Student: The target is Serine/arginine repetitive matrix protein 2, from Streptomyces.

Target sequence: MTATASGTESQSVDSASGSPTDSATATPSGQVPAGYRVEHDGKGFTIAVPVGWKRTERANGVFYATSGDGYLMQIYSITEPDTTPRESLDATSANLASAKSGYQEISLEDVPGEGGTGRTAAQLVYAYDKDGTGERRQVVDRAFTGADGLQYAVLIAGPAADWPRQEEHLKVALDFFQPGQ

Starting binder, a nanobody numbered straight along its chain: EVQLVESGGGLVRAGGSLRLSCAASLRISSRSSYAIGWFRQDPGKEREFVAAIALGSDDTSYPDSVKGRFTISKDNARNAVYLQMNNLKPEDTAVYYCAVMDRESIDSNDLSYWGQGTQVTVSS

Co-folded model of the target and the binder:
Amino acid sequence: MTATASGTESQSVDSASGSPTDSATATPSGQVPAGYRVEHDGKGFTIAVPVGWKRTERANGVFYATSGDGYLMQIYSITEPDTTPRESLDATSANLASAKSGYQEISLEDVPGEGGTGRTAAQLVYAYDKDGTGERRQVVDRAFTGADGLQYAVLIAGPAADWPRQEEHLKVALDFFQPGQ
Amino acid sequence: EVQLVESGGGLVRAGGSLRLSCAASLRISSRSSYAIGWFRQDPGKEREFVAAIALGSDDTSYPDSVKGRFTISKDNARNAVYLQMNNLKPEDTAVYYCAVMDRESIDSNDLSYWGQGTQVTVSS
């Protein structure tokens, strides 16, 4: 934040505390990469979504997906009390290992939280064989504490042969993520 | 393992009410990305989403066709999910199923764990 770069100036207004990379979560105004749009979702959050993916809301999250379910993004809240992002994904991987055919945990790791605020995040990458079709799917799921202090996760699922496109989508999505009111 | 058993179906006149129950036995340690949903199937059609309730919160979702008339609820102590159906219409006639909605689950084609179904018939 305090890097001379960017916000020197106006910034002296904002957080004079000298935090090294605090709200580094950019709030880019409309400079989203080609092929994406910024969505101000009806559930209150903001996120970048690939153009053409259709929104569906269910109790287990908000989804943006291609027709035919080749790709999807799922945004969900993590509501278990006293659970870190890593602990949530540890439990998620255990659930999936017992439920999904051909399940493979590719990686599960802590990752830097947004803005260097000391908040933590975690990321799970896994693959499995979809029931019925046998199609191999690969998923990246990032769990994190938002700026509002609440926990969220965003996952991107798609064909395993397309990896790392799921990871590319996730990066763009999270570059524009803001929790809602 | 997962077991789902529906009950509460029957015959009712238009404008009436029914309450469906789903006894759900699940062994899930992290529940935030899971829900229990109700789906219904008209003869000759695919199963249609009717309602869902999150397992880790009280979040619910409904399609416009039933919003305001149907209410889903849960009783965690009894491992049960309920669908209260009010102001029933003949077009609500269907077999109703409960199902586990796990990660990446949007519509019926995504789901692996279903109950046996319970018939609801709404007569004019």

Every structure and every outcome here is computed, not measured, so real binding could turn out differently.

The first step is S32A/E104K. In the starting design, the binder's Ser32, in CDR1, hydrogen-bonds to the target's Thr79 and Glu80. Its Glu104, in CDR3, packs against the target's Leu72, Tyr128 and Ala157, hydrogen-bonds to Tyr126 and Tyr128, and pairs its charge with Arg137. What happens?

Tutor: By the score, the pair is about level with the starting design, which stays the best design so far. Ala32 keeps a backbone hydrogen bond to the target's Thr79 and packs on Glu80. Lys104 now packs on Tyr76 and forms a salt bridge with Glu80, in a different overall pose. Presumably the positive lysine cannot pair with Arg137 and finds an acidic partner instead.

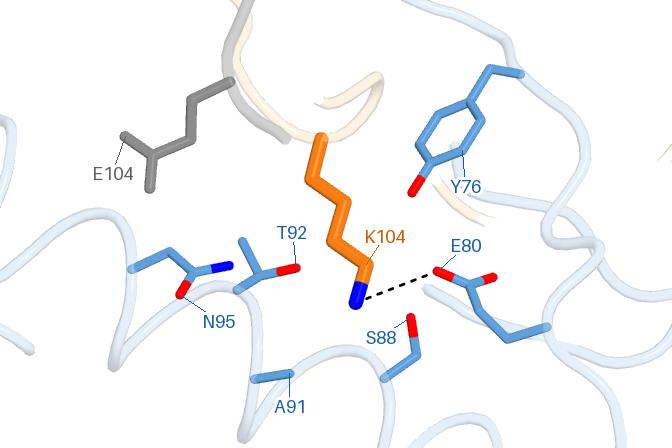
E104K in close-up, with the old side chain gray, the new one orange and the target's Tyr76, Glu80, Ser88, Ala91, Thr92 and Asn95 blue. Throughout, dashed lines are the polar contacts of just the one model drawn; a bond that most other predictions lack is treated as absent in the text.

Student: Next comes A54H/S61G, both in CDR2. The binder's Ala54 packs on the target's Ala59. Its Ser61 packs on Arg58, and its side chain hydrogen-bonds to the backbone of Ala59. How does this pair fare?

Tutor: It is far inferior by the score, so neither edit is kept. His54 still packs on the target's Ala59, but Gly61 has no steady contact. Contacts from Ser32, Ser33 and Glu104 thin out too. Glycine has no side chain to replace what serine did, which probably contributes, though the two edits cannot be separated.

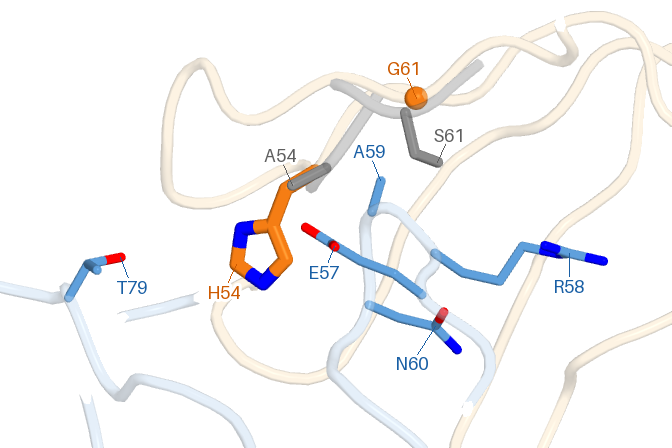
A54H/S61G in close-up, with the target's Glu57, Arg58, Ala59, Asn60 and Thr79.

Student: The following step is a single edit, D107Y. The binder's Asp107, in CDR3, forms a salt bridge with the target's Arg58. Does tyrosine serve there?

Tutor: The prediction puts it far inferior by the score, and the best design so far is unchanged. The model does not settle on a reliable placement for Tyr107, so no new contacts can be read. A likely factor is that tyrosine lacks the negative charge that pairs with Arg58.

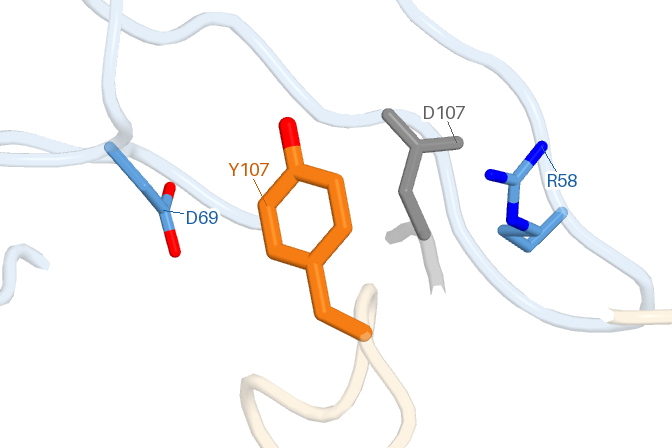
D107Y in close-up, with the target's Arg58 and Asp69.

Student: Now S32E/M101R. Ser32 has its hydrogen bonds to the target's Thr79 and Glu80, while the binder's Met101, in CDR3, packs on Arg58. What do two charged residues do?

Tutor: Again the result is far inferior by the score, and both edits are dropped. No dependable pose emerges for either residue. One inference is repulsion: each edit brings a charge close to a target residue of the same sign, Glu32 near Glu80 and Arg101 near Arg58.

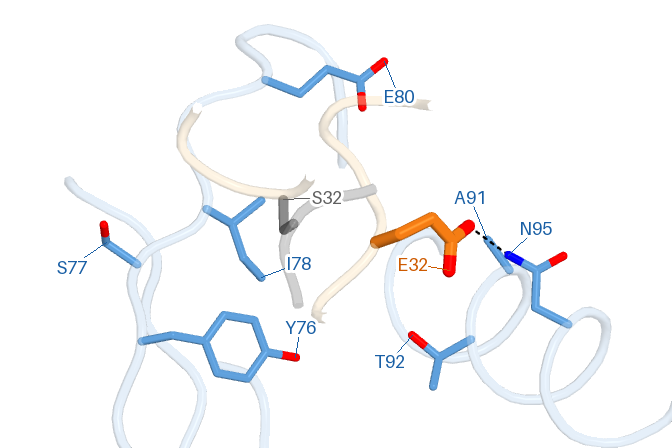
S32E in close-up, with the target's Tyr76, Ser77, Ile78, Glu80, Ala91, Thr92 and Asn95.

Student: S108D is next. The binder's Ser108, in CDR3, has no steady contact with the target. Could an acid find a partner?

Tutor: It does find one, yet the design is inferior by the score and the edit is not carried forward. Asp108 forms a salt bridge with the target's Arg58. Meanwhile the binder's Glu104 loses its salt bridge with Arg137 and its packing on Leu72, gaining only packing on Tyr126. The new charge pair may simply not repay what is lost nearby.

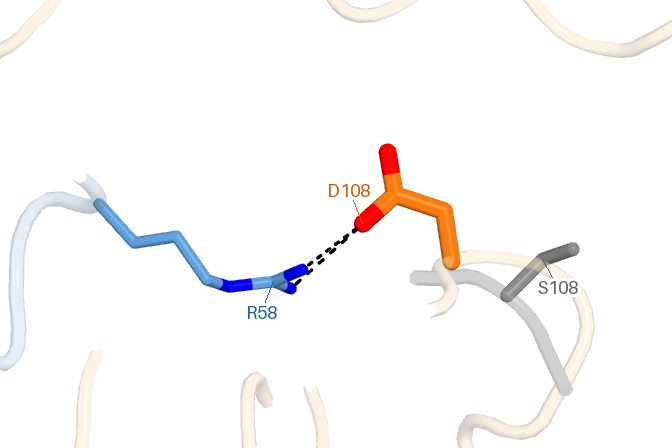
S108D in close-up, with the target's Arg58.

Student: The next step, S32R/Y113F, returns to Ser32 and its hydrogen bonds to Thr79 and Glu80. The binder's Tyr113, late in CDR3, only grazes the target's Ala99. Is this better?

Tutor: No, it is inferior by the score, and the starting design still leads. Arg32 packs on the target's Thr79 but shows no salt bridge with Glu80. Phe113 does pack on Ala99. Elsewhere, Gly56 loses its backbone hydrogen bond to Thr79, and Asp107 its salt bridge with Arg58. The lost polar contacts plausibly outweigh the added packing.

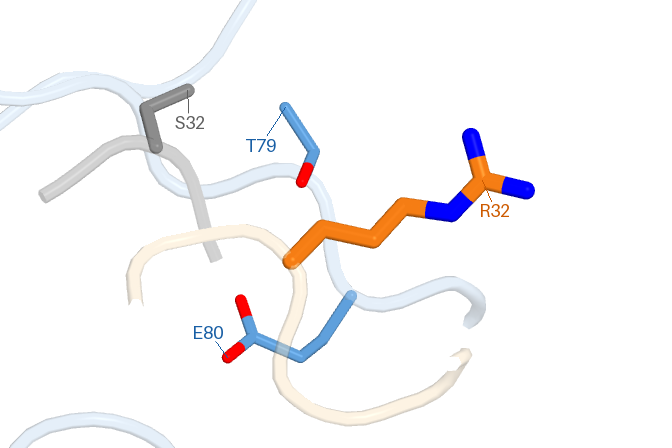
S32R in close-up, with the target's Thr79 and Glu80.

Student: Then I106L/Y113Q, both in CDR3. The binder's Ile106 packs on the target's Thr56 and Phe63, and its backbone hydrogen-bonds to Arg58. Tyr113 still only grazes Ala99. What changes?

Tutor: This pair is superior by the score, and both edits are carried forward in a new best design so far. Leu106 keeps those contacts and adds packing on the target's Leu72, while Gln113 packs on Ala99. Leucine's greasy side chain suits these largely nonpolar neighbors, but the gain belongs to the pair and cannot be divided.

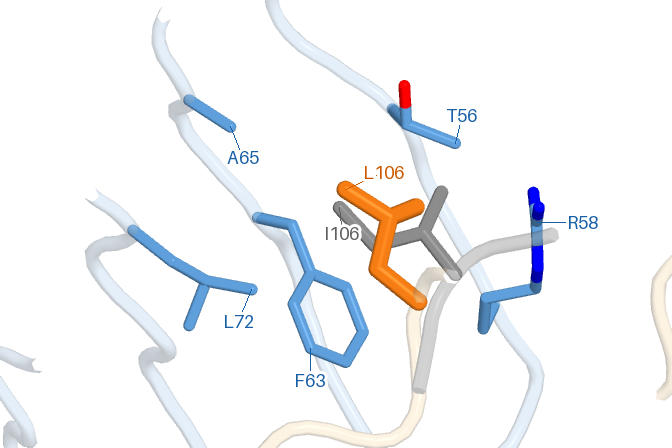
I106L in close-up, with the target's Thr56, Arg58, Phe63, Ala65 and Leu72.

Student: On that design, the next edit is D102F. The binder's Asp102, in CDR3, makes a backbone hydrogen bond to the target's Asn60. Does an aromatic ring help?

Tutor: The score makes it far inferior, so Asp102 stays. Phe102 keeps the backbone hydrogen bond and even packs on the target's Asn95 and Ala99. Met101, however, loses its own backbone hydrogen bond to Asn60. These contacts do not explain so large a drop; losing a negative charge close to the target's Lys100 may be part of it.

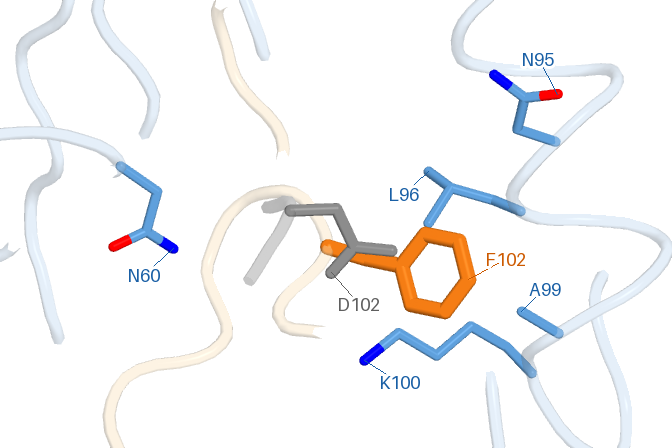
D102F in close-up, with the target's Asn60, Asn95, Leu96, Ala99 and Lys100.

Student: S30H comes next. The binder's Ser30, in CDR1, touches the target's Glu80 only lightly. What does the larger histidine do?

Tutor: It reaches more of the target, but the design is inferior by the score and the edit is left out. His30 hydrogen-bonds to the target's Glu80 and Ser88 and packs on both and on Ala91. Small contacts from Ser32 and Ala35 disappear. The contacts alone do not account for the result.

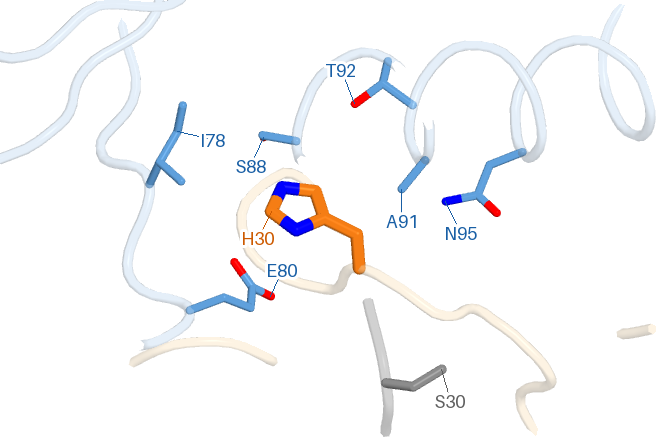
S30H in close-up, with the target's Ile78, Glu80, Ser88, Ala91, Thr92 and Asn95.

Student: Now S61D/E104R. Ser61 packs on the target's Arg58 and hydrogen-bonds to the backbone of Ala59. Glu104 pairs with Arg137, hydrogen-bonds to Tyr128, and holds Gln74 through its backbone. Can these residues be exchanged?

Tutor: Not according to the model: the pair is far inferior by the score and goes no further. Neither new residue is placed with any confidence. Arg104 would put a positive charge where Glu104 met the target's Arg137, so repulsion is a reasonable guess, though Asp61 may contribute.

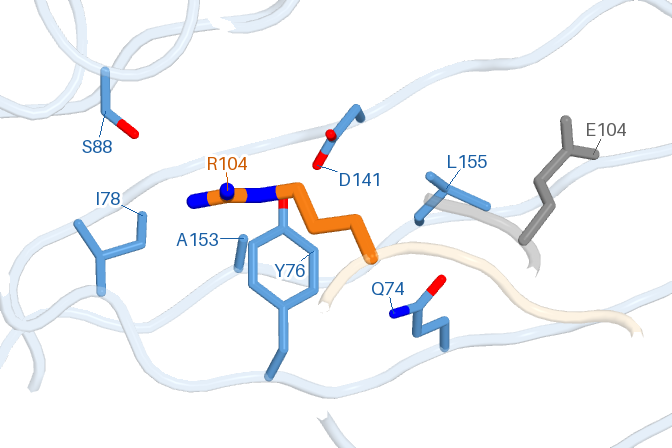
E104R in close-up, with the target's Gln74, Tyr76, Ile78, Ser88, Asp141, Ala153 and Leu155.

Student: The next step is G56F alone. The binder's Gly56, in CDR2, has no steady contact with the target in the best design so far. Does a large aromatic fit?

Tutor: Yes, the design is superior by the score, and Phe56 is carried forward. It packs on the target's Glu80 and Pro81. The binder's Arg31 also gains a salt bridge with Glu87, although Ser32 gives up its contacts with Glu80. The likely benefit is a broad nonpolar surface where glycine offered none.

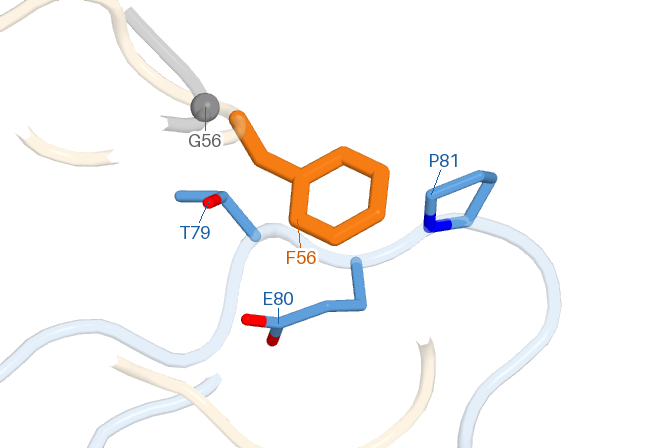
G56F in close-up, with the target's Thr79, Glu80 and Pro81.

Student: With Phe56 in place, S112Y is tried. The binder's Ser112, in CDR3, hydrogen-bonds to the target's Asp131 and to the backbone of Ala99. Is tyrosine an improvement?

Tutor: It is inferior by the score, and serine remains. Tyr112 packs on the target's Lys100 and Asp131, but both of the serine's hydrogen bonds are gone. Ser105 and Met101 also lose hydrogen bonds to Asn60. Extra bulk seems a poor trade for those polar contacts.

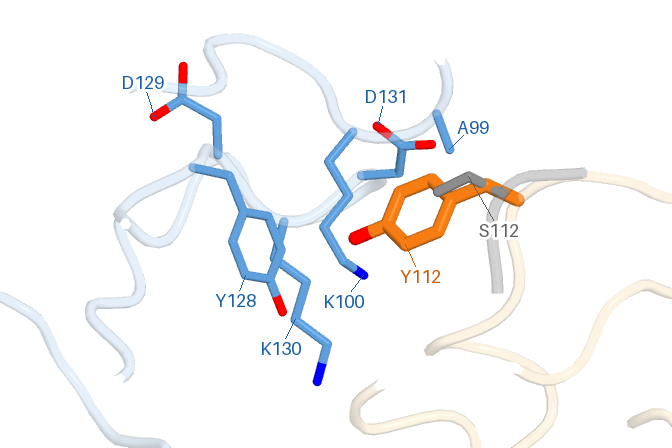
S112Y in close-up, with the target's Ala99, Lys100, Tyr128, Asp129, Lys130 and Asp131.

Student: Another single edit follows, S32Q. In this design Ser32 packs on the target's Ala91 and hydrogen-bonds to Asn95. Would a longer polar side chain do as well?

Tutor: The score rates it inferior, so Ser32 is retained. Gln32 makes only glancing contact with the target's Glu80 and Ser88. Being polar is apparently not enough here; the longer side chain loses serine's hydrogen bond without gaining a firm one.

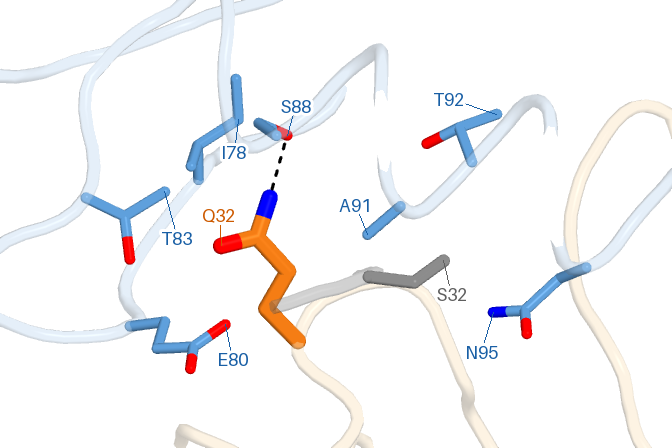
S32Q in close-up, with the target's Ile78, Glu80, Thr83, Ser88, Ala91, Thr92 and Asn95.

Student: R103P/E104G removes two charges from CDR3. The binder's Arg103 pairs with the target's Asp141, hydrogen-bonds to Tyr76 and Thr92, and packs on Leu96 and Leu155. Glu104 pairs with Arg137 and packs on Leu72, Tyr128 and Ala157. What follows?

Tutor: The pair is superior by the score, and both edits join the best design so far. Pro103 touches the target only lightly, and Gly104 keeps just the backbone hydrogen bond to Gln74. The pose shifts, and Asp102 gains a salt bridge with Lys100. The contact list does not fully explain the gain; perhaps burying those charges cost more than their contacts returned.

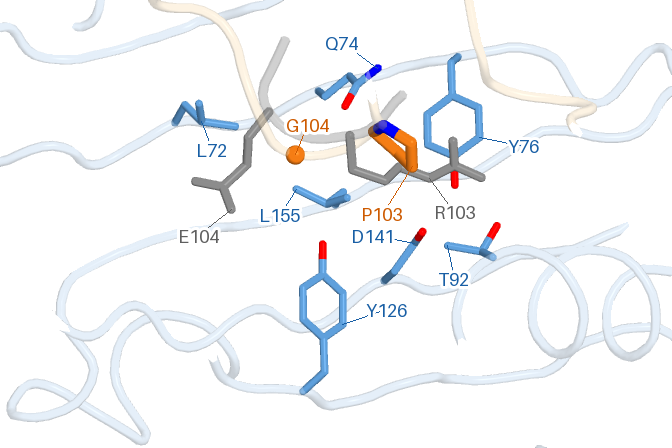
R103P/E104G in close-up, with the target's Leu72, Gln74, Tyr76, Thr92, Tyr126, Asp141 and Leu155.

Student: Next is D59N/D110G. The binder's Asp59, in CDR2, grazes the target's Ala59. Its Asp110, in CDR3, forms a salt bridge with Lys100, hydrogen-bonds to Tyr128 and packs on Lys130. Can both acids go?

Tutor: Without them the design is inferior by the score, and neither edit is kept. Asn59 gains a hydrogen bond to the backbone of the target's Ala59, but Gly110 scarcely meets Lys100. Losing a negative charge between two lysines is the probable cost, though the edits came together.

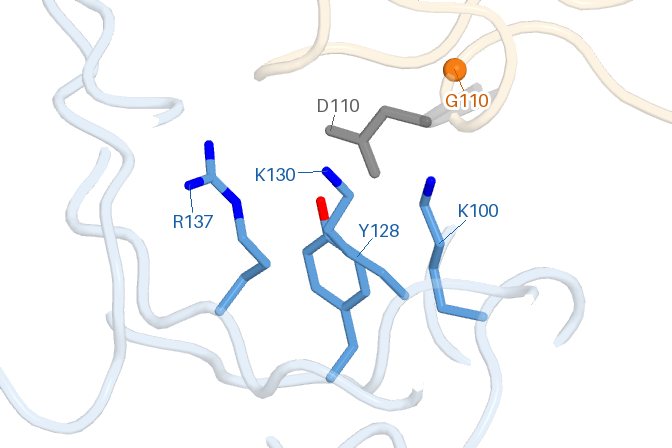
D110G in close-up, with the target's Lys100, Tyr128, Lys130 and Arg137.

Student: S30N/L106I is the next step. Ser30 packs on the target's Ala91, and Leu106 packs on Thr56, Arg58 and Phe63. Does either matter?

Tutor: By the score there is little to choose between this pair and the best design so far, which stands. Asn30 adds a hydrogen bond to the target's Ser88, and Ile106 adds packing on Leu72. Asp102 loses its packing on Lys100. Isoleucine and leucine are similar in size and greasiness, which fits a near tie.

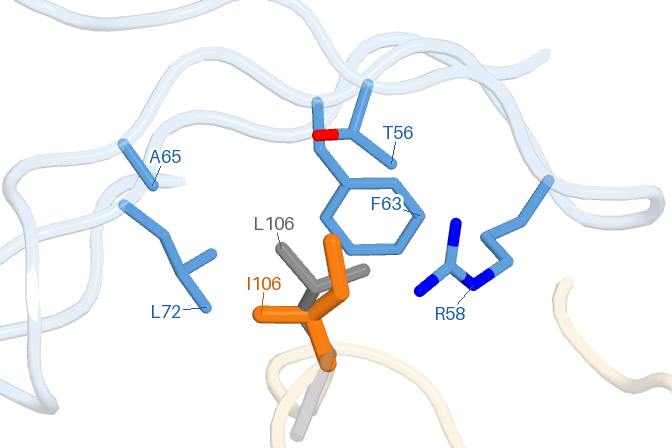
L106I in close-up, with the target's Thr56, Arg58, Phe63, Ala65 and Leu72.

Student: Then S29G/D110G. The binder's Ser29, in CDR1, has no steady contact, while Asp110 has the same contacts with Lys100, Tyr128 and Lys130. What is the outcome?

Tutor: Inferior by the score, so both original residues stay. Gly29 brushes the target's Glu80, Ala91 and Asn95. Gly110 keeps its backbone hydrogen bond to Lys100 but loses the salt bridge and the contacts with Tyr128 and Lys130. The missing charge is again a plausible cause, though not an isolated one.

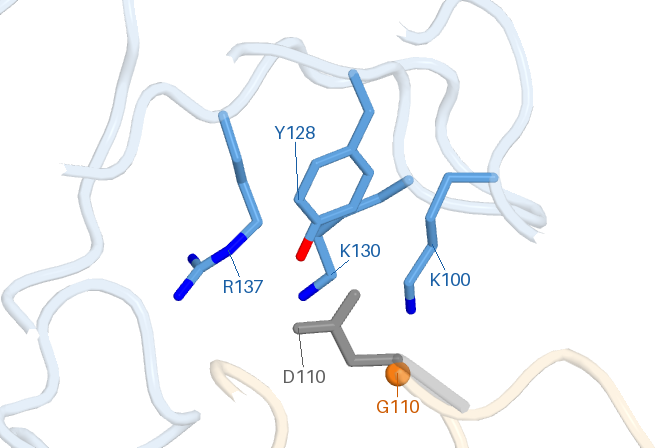
D110G, here alongside S29G, in close-up with the target's Lys100, Tyr128, Lys130 and Arg137.

Student: And P103F/Q113T? Pro103 only lightly touches the target's Gln74, Thr92, Tyr126 and Leu155, while Gln113 packs on Ala99.

Tutor: The two designs are about equal by the score, so proline and glutamine remain. Phe103 packs on the target's Tyr76, one aromatic against another, but Thr113 only skims Ala99 and Ser33 loses its packing on Tyr76. Gains and losses may roughly cancel.

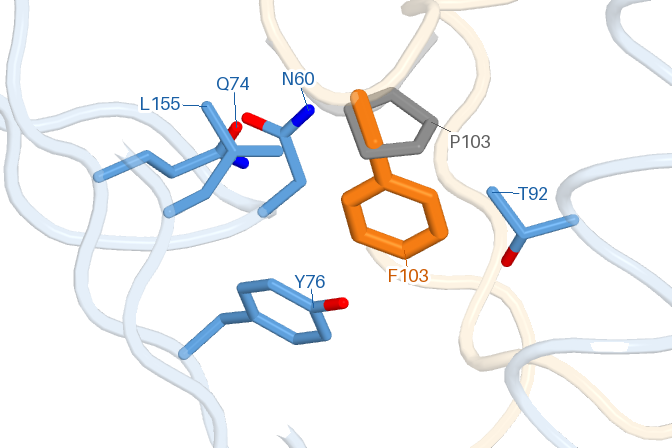
P103F in close-up, with the target's Asn60, Gln74, Tyr76, Thr92 and Leu155.

Student: Which design ends up best overall?

Tutor: The one carrying I106L/Y113Q, G56F and R103P/E104G. It is far superior to the starting design by the score, and its interface is predicted with confidence.

Final binder: EVQLVESGGGLVRAGGSLRLSCAASLRISSRSSYAIGWFRQDPGKEREFVAAIALFSDDTSYPDSVKGRFTISKDNARNAVYLQMNNLKPEDTAVYYCAVMDPGSLDSNDLSQWGQGTQVTVSS

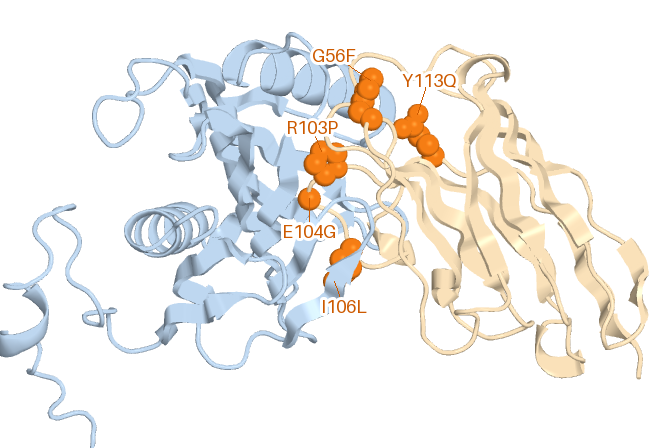
The whole final complex, with the target pale blue, the binder pale orange and the side chains that differ from the start as orange spheres.

Student: So what does this target want from a binder?

Tutor: The predictions favor a nonpolar side chain at 106, leucine or isoleucine, against the target's Thr56 and Phe63, and an aromatic at 56 against Glu80 and Pro81. They favor acids in CDR3: Asp102 and Asp110 facing Lys100, and Asp107, whose replacement by tyrosine scores far lower. An acid is not welcome everywhere, since S108D loses ground despite its new salt bridge.

Small polar residues suit several places. At 32, glutamine alone is inferior, and glutamate and arginine appear only in losing pairs; alanine, paired with E104K, comes out level. Serine is also favored over tyrosine at 112 and over histidine at 30. At 61, glycine and aspartate each belong to a pair that fares far worse, so serine looks safest, with some doubt.

At 103 and 104, the predictions favor giving up the charged pair for proline and glycine, although which edit matters is unknown. Arginine at 104, near the target's Arg137, is best avoided. Above all, more contacts do not guarantee a better prediction: His30 gains several and loses ground, while Pro103 and Gly104 give many up and come out ahead.